Client: My target is Exosporium protein C from Bacillales: MTHIIDYQATQPLNKTGETTFAIPHSPEKAILASIKLKISRRDSRNNRVELIATVGVKGITEISQVLFRIFRDNTEIFNAQVGIESTDSEQFYAQTFQAIDQNVSCGTHEYSLTVENLTSGASADIVGPLSFSGLAIGQDHKCC

The starting antibody Fv is: VH: EVQLVESGGGLVKPGGSLKLSCAASGFTSSNDFESWVRQTPEKRLEWVAMINIKDGKKYYPDSVKGRFTISRDNAKNTLYLQMSSLRSEDTAMYYCARRNFIRGFQYWGQGTLVTVSA VL: DIQMTQSPASQSASLGESVTITCLASQTIILEFAWYQQKPGKSPQLLIYAINNLEDGVPSRFSGSGSGTKFSFKISSLQAEDFVSYYCQQYLSYPYTFGGGTKLEIK

Here is the predicted structure of the unmutated complex.
Amino acid sequence: MTHIIDYQATQPLNKTGETTFAIPHSPEKAILASIKLKISRRDSRNNRVELIATVGVKGITEISQVLFRIFRDNTEIFNAQVGIESTDSEQFYAQTFQAIDQNVSCGTHEYSLTVENLTSGASADIVGPLSFSGLAIGQDHKCC
Amino acid sequence: EVQLVESGGGLVKPGGSLKLSCAASGFTSSNDFESWVRQTPEKRLEWVAMINIKDGKKYYPDSVKGRFTISRDNAKNTLYLQMSSLRSEDTAMYYCARRNFIRGFQYWGQGTLVTVSA
Amino acid sequence: DIQMTQSPASQSASLGESVTITCLASQTIILEFAWYQQKPGKSPQLLIYAINNLEDGVPSRFSGSGSGTKFSFKISSLQAEDFVSYYCQQYLSYPYTFGGGTKLEIK
């Protein structure tokens, strides 16, 4: 049997074009969103955490290799790289991805979504939408 | 409990050198950044150096690049700032600060005063 | 570089009143924005991170808000210990820059 331990979500931008924010080049990164999930003592190290992000990106110049990362506290748990074109109809992207974390210790954990541009000669912007959610799921102890 | 303690400040003549230290204790994460932030006599705050504790990458503003060197002895949990070619505008209270990944400069030491005067 | 313009430079108020301090950034900041308190003779202390998140142990009378390039810091129901200096800061990109500060004085 599974049960919900905690759920947290944020959506600072709900449509394309709501903002224009230049993605910093590595080694700089920008934190796009952060949520706090509480893992109970009962569910310590016996859980799964499903994380979902949607990020709207626009290519500005050249081809950017954009890296998204998700951190639990200070530890990277997931990354995804995407090439962002900057010409004509190929310049707007709605990137949605899922990460699965597991066996998280009890306590409050901050999950953060970050972005950086790996290509020093190229540029891309966050333009929205932007959402990030986390769902922590545990297992019921079967007594019968 | 976490603690940062600076030492090594003092009076120095222009063109001189000085090395600051910051002893860290009580921290459990190695994924943080440690920084030096100074406060001028006019009470303006300026970031002057940062090091990533895990990979040792170092960052400086243009105002001190080439004159200041940040370093860390991870075995001793001690942060250093080697200052050279000091100028009167480098006179400030120098704080050691530790940046949690999401929280900016969450922890600060008490500061150590550097005075650059002829 | 991201310039931070903090206003006002000083503010007078009475106990129990509310005050608002404003900071303008020269570039858009999505999340990496903080407010610090500094008591005389002490180091800065983090009050608010990520625009509107209170650091642990900070009283609920403090709040932050804003988006884009304009950010606000509010103290409700001023108490005697609140009449000190406050700084905004961006920690998005180096050089990490602070506002010029606001000294809050009791009338």

How does it sit?

Consultant: Every structure and binding outcome here is a computed prediction, with no assay behind it. Numbering is sequential along each chain, and binder residues are marked heavy or light.

The light chain covers a hydrophobic patch of target F21 and A30 through A33. Heavy F101 lies against target K29, I31, F71 and T114, while heavy R103 forms a salt bridge with target E110.

Client: The first round is heavy N52L, at an asparagine with no steady target contact. What happens?

Consultant: Predicted affinity falls sharply. The leucine rests on target P27, which doesn't explain the loss.

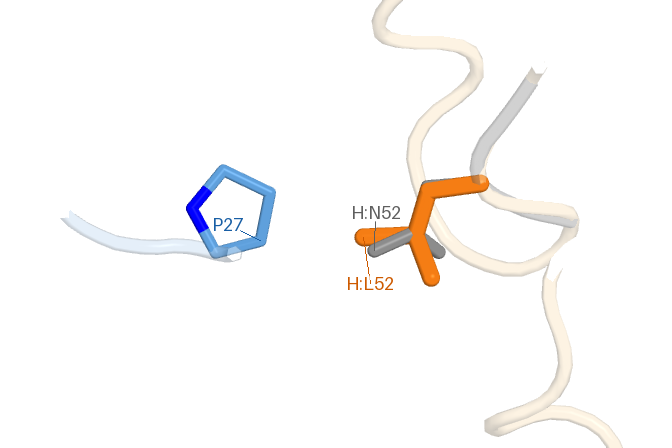
Heavy N52L beside target P27, with the old side chain gray, the new one orange and the target blue. Only one of the repeated predictions is pictured each time, with dashes for its possible hydrogen bonds; the text goes by what most predictions agree on, which may be fewer bonds.

Client: What about light L92F? That leucine sits against target F21 and A30.

Consultant: Predicted binding is weaker. Phenylalanine keeps only target F21, and light L31 and E32 lose some packing, suggesting the ring fits poorly.

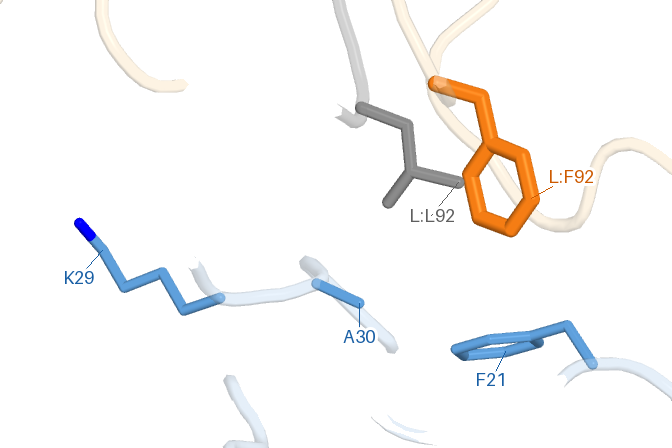
Light L92F with target F21, K29 and A30.

Client: Next is heavy S29T with light T28Y. The serine grazes target N74, and the threonine lies on target F21.

Consultant: The pair is computed to be unfavorable. Heavy T29 has no steady contact, and light Y28 shifts to target T19. Leaving the hydrophobic patch may hurt, but neither mutation is isolated.

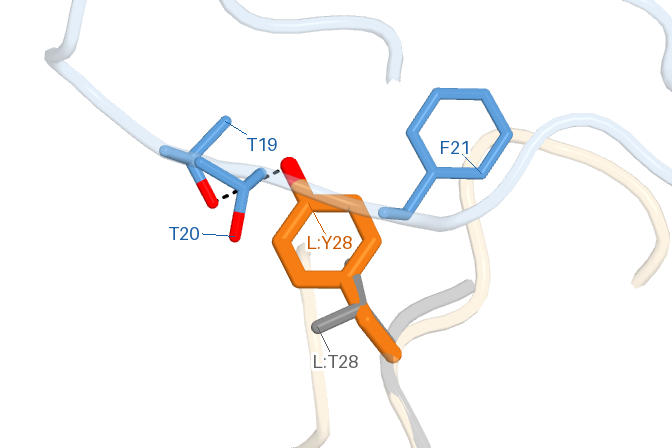
Light T28Y with target T19, T20 and F21.

Client: And heavy Y59F, where the tyrosine leans on target P27?

Consultant: Predicted affinity is essentially unchanged, so the parent sequence stays. Phenylalanine keeps that contact, and the hydroxyl seems dispensable.

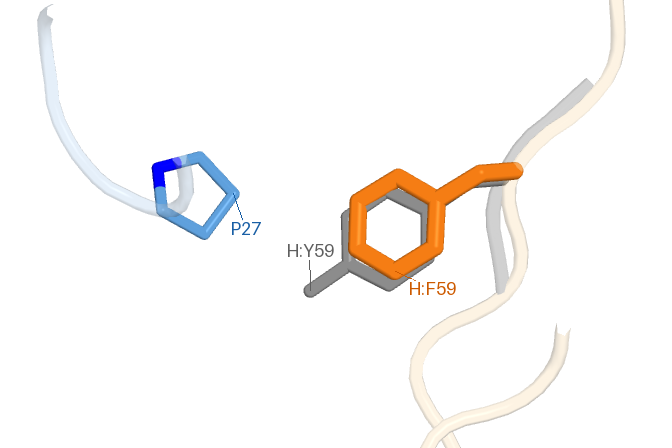
Heavy Y59F beside target P27.

Client: How about heavy S29D/D32Y/R103K with light Y96R? Heavy S29 and D32 brush target N74, light Y96 brushes target E28, and heavy R103 pairs with target E110 near the like-charged K36.

Consultant: Predicted binding is far weaker. The model cannot place this variant reliably, so no contacts are available to explain why.

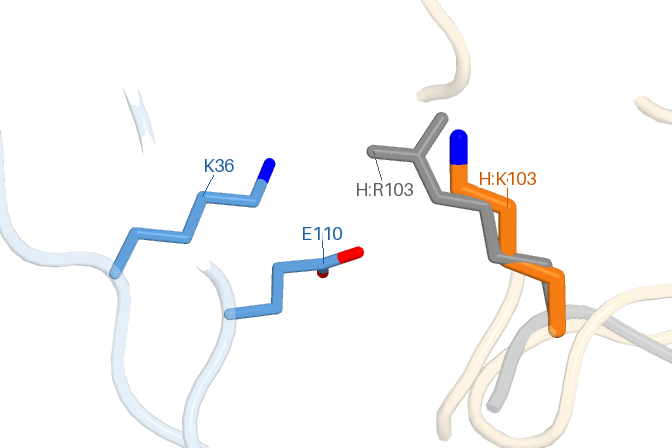
Heavy R103K overlaid on the parent's pose, with target K36 and E110.

Client: Light E32 touches target A30 and I31, hydrogen-bonding to the latter's backbone. What does light E32N do?

Consultant: Predicted affinity rises, and this becomes the parent sequence. Asparagine bonds to the backbones of both target K29 and I31, probably helped by an amide that both donates and accepts hydrogen bonds. Elsewhere, heavy R99 pairs with target E28 and light N53 bonds to target K36, while heavy R103 loses its salt bridge.

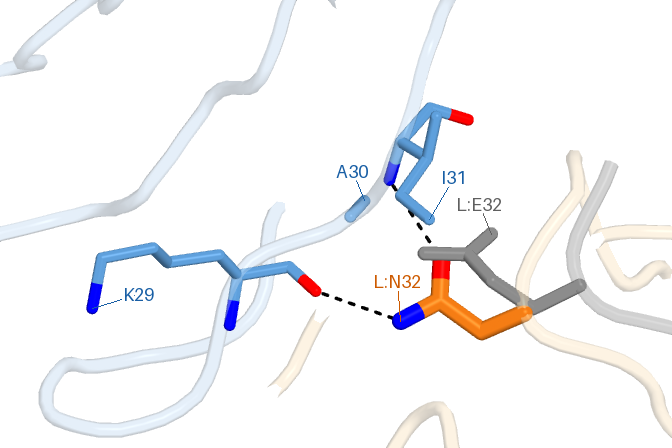
Light E32N with target K29, A30 and I31.

Client: Then light L31P? The leucine contacts target I31 and A33, and its backbone bonds to that of target I31.

Consultant: This is computed to be strongly unfavorable. Proline touches target F21, A30, I31 and L32, but the backbone bond disappears. Proline has no amide hydrogen to donate, and its packing apparently cannot compensate.

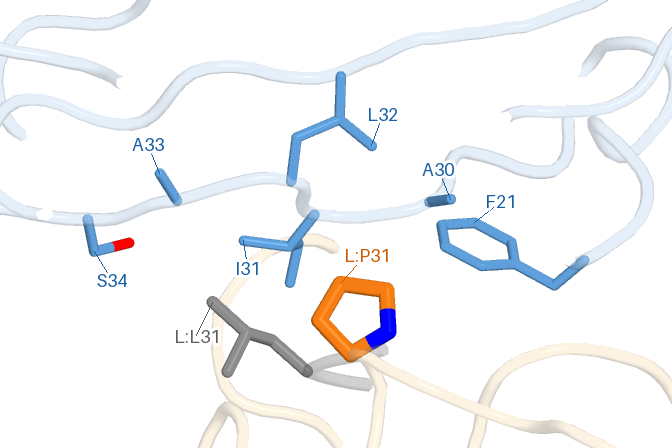
Light L31P with target F21 and A30 through S34.

Client: Now heavy N52L/F101W/I102R/R103Y. In the parent sequence, heavy N52 grazes target P27, heavy F101 meets target K29, heavy I102 meets target F71, and heavy R103 has no steady partner.

Consultant: Predicted binding is stronger, and all four carry forward. The tryptophan spans target K29, I31, F71, S112 and T114. The arginine forms salt bridges with target D73 and E110, both it and the tyrosine bond to target N74, and the leucine rests on target P27.

Broader packing and complementary charge plausibly help, though no mutation can take sole credit. Heavy N52L was very unfavorable alone, so either context matters or the others outweigh it.

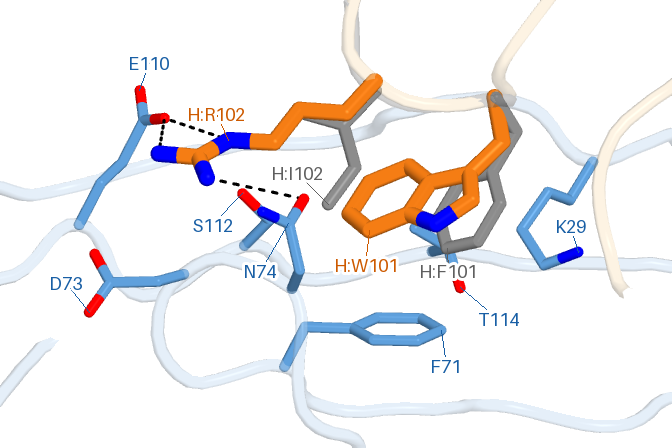
Heavy F101W/I102R with target K29, F71, D73, N74, E110, S112 and T114.

Client: What of light Y49D/L92Y? The framework tyrosine skims target E110, and the leucine still meets target F21 and A30.

Consultant: Predicted affinity falls steeply. Light D49 has no steady contact, while light Y92 trades target F21 for P24 and a bond to the A22 backbone. Another ring at light 92 may fit badly, or the aspartate may repel target E110.

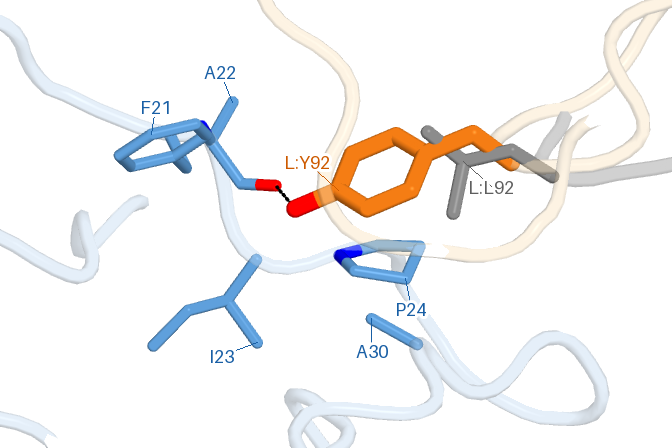
Light L92Y with target F21 through P24, and A30.

Client: Next comes heavy Y59H/W101L/Y103M with light Y49P. Heavy W101 covers its broad patch, heavy Y103 bonds to target N74, and heavy Y59 and light Y49 skim target P27 and E110, respectively.

Consultant: The set is computed to be highly unfavorable, and no reliable pose emerges. Shrinking the tryptophan or putting proline in the framework could be responsible, but that is conjecture.

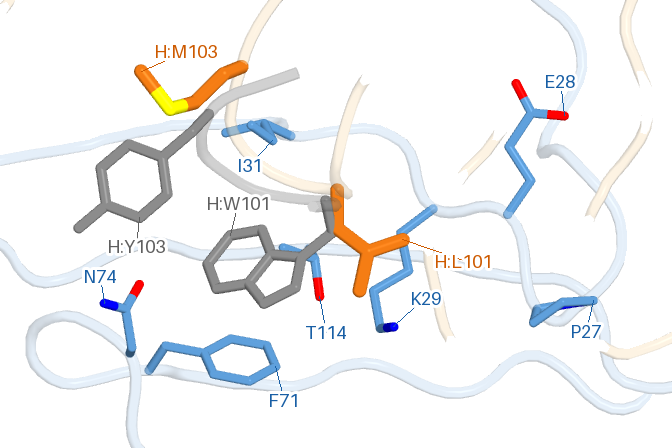
Heavy W101L/Y103M with target residues including K29, I31, F71 and N74.

Client: And heavy F33Q/R102K? The phenylalanine rests on target P27, and the arginine engages target D73, N74 and E110.

Consultant: Predicted binding stays about level, and neither is kept. Glutamine makes no steady contact, and lysine retains only the salt bridge to target E110. That may suffice, or new light-chain contacts may offset the losses.

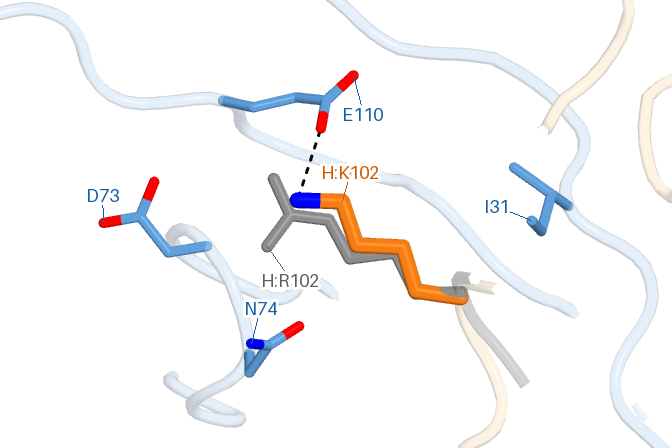
Heavy R102K with target I31, D73, N74 and E110.

Client: How does light N32K/Y96F fare? The asparagine bonds to the target I31 backbone, and the tyrosine to target E28.

Consultant: Predicted affinity hardly moves, so the parent sequence stands. Lysine pairs with target E28 and bonds to the target K29 backbone, while phenylalanine loses the hydrogen bond and heavy R102 loses target E110. Gains and losses may cancel.

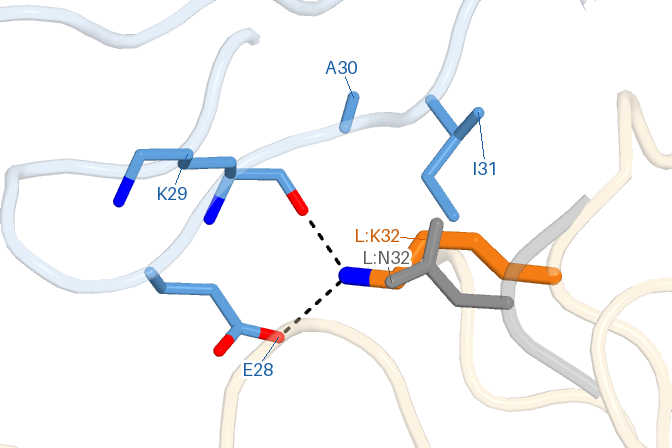
Light N32K with target E28 through I31.

Client: What about light L92V/S93K? The leucine contacts target F21 and A30, and the serine has no steady partner.

Consultant: The pair is computed to be favorable and joins the parent sequence. Valine keeps both contacts, and lysine just reaches target E28. A compact side chain or nearby positive charge might help, but the contacts hardly explain the gain.

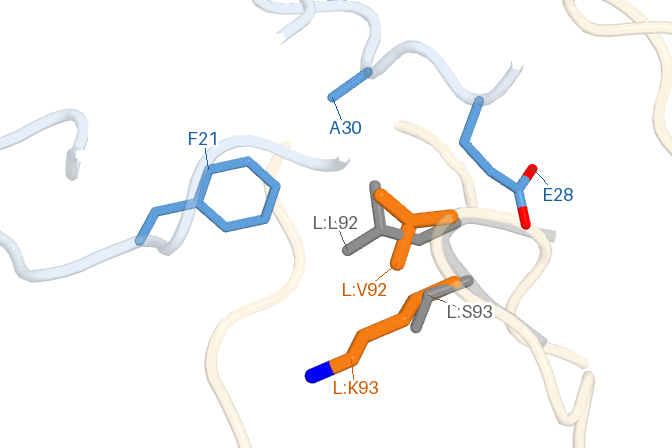
Light L92V/S93K with target F21, E28 and A30.

Client: And heavy W101F with light Y94F? The tryptophan still spans target K29, I31, F71, S112 and T114, and the tyrosine lies against target E28.

Consultant: Predicted binding weakens. Heavy F101 loses target I31 and S112, and light F94 only grazes target E28. Reduced packing at either position could account for it.

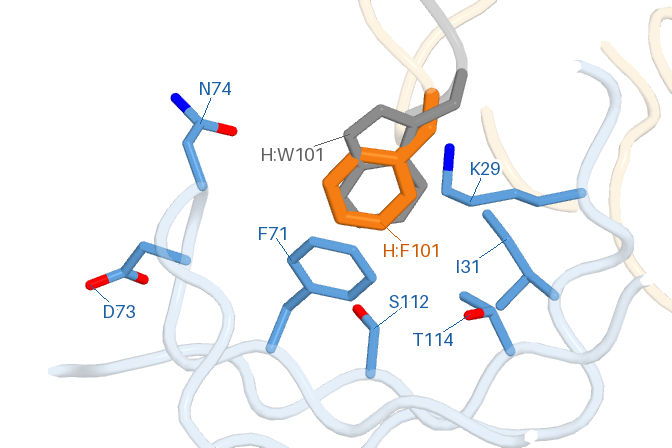
Heavy W101F with target residues including K29, I31, F71, S112 and T114.

Client: Which design is best overall?

Consultant: The one carrying heavy N52L/F101W/I102R/R103Y and light E32N/L92V/S93K, with far stronger predicted binding than the start: VH: EVQLVESGGGLVKPGGSLKLSCAASGFTSSNDFESWVRQTPEKRLEWVAMILIKDGKKYYPDSVKGRFTISRDNAKNTLYLQMSSLRSEDTAMYYCARRNWRYGFQYWGQGTLVTVSA VL: DIQMTQSPASQSASLGESVTITCLASQTIILNFAWYQQKPGKSPQLLIYAINNLEDGVPSRFSGSGSGTKFSFKISSLQAEDFVSYYCQQYVKYPYTFGGGTKLEIK

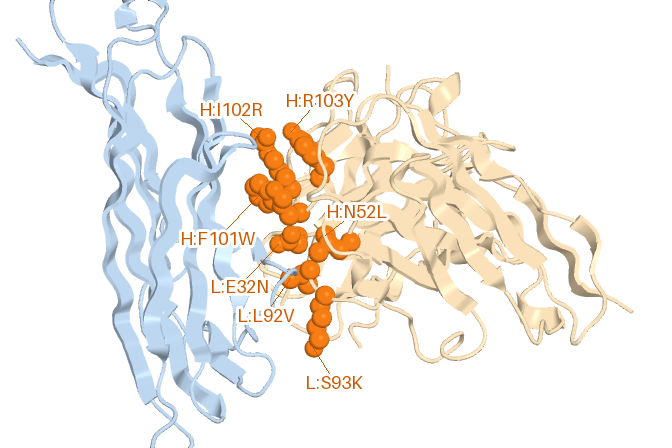
The final complex, with the target pale blue, the binder pale orange and side chains changed from the start as orange spheres.

Client: So what does this target want from a binder?

Consultant: The predictions favor aliphatic side chains at light 30, 31 and 92 over the patch around target F21 and I31, plus a hydrogen-bond donor at light 32 facing the target backbone. On evidence from combined mutations, they also favor tryptophan at heavy 101 and a positive charge at heavy 102 near target E110. Heavy R99 and light Y96 supply polar partners for target E28.

They argue against proline at light 31 and aromatic rings at light 92 and, less certainly, against shrinking heavy W101 or putting aspartate or proline at light 49.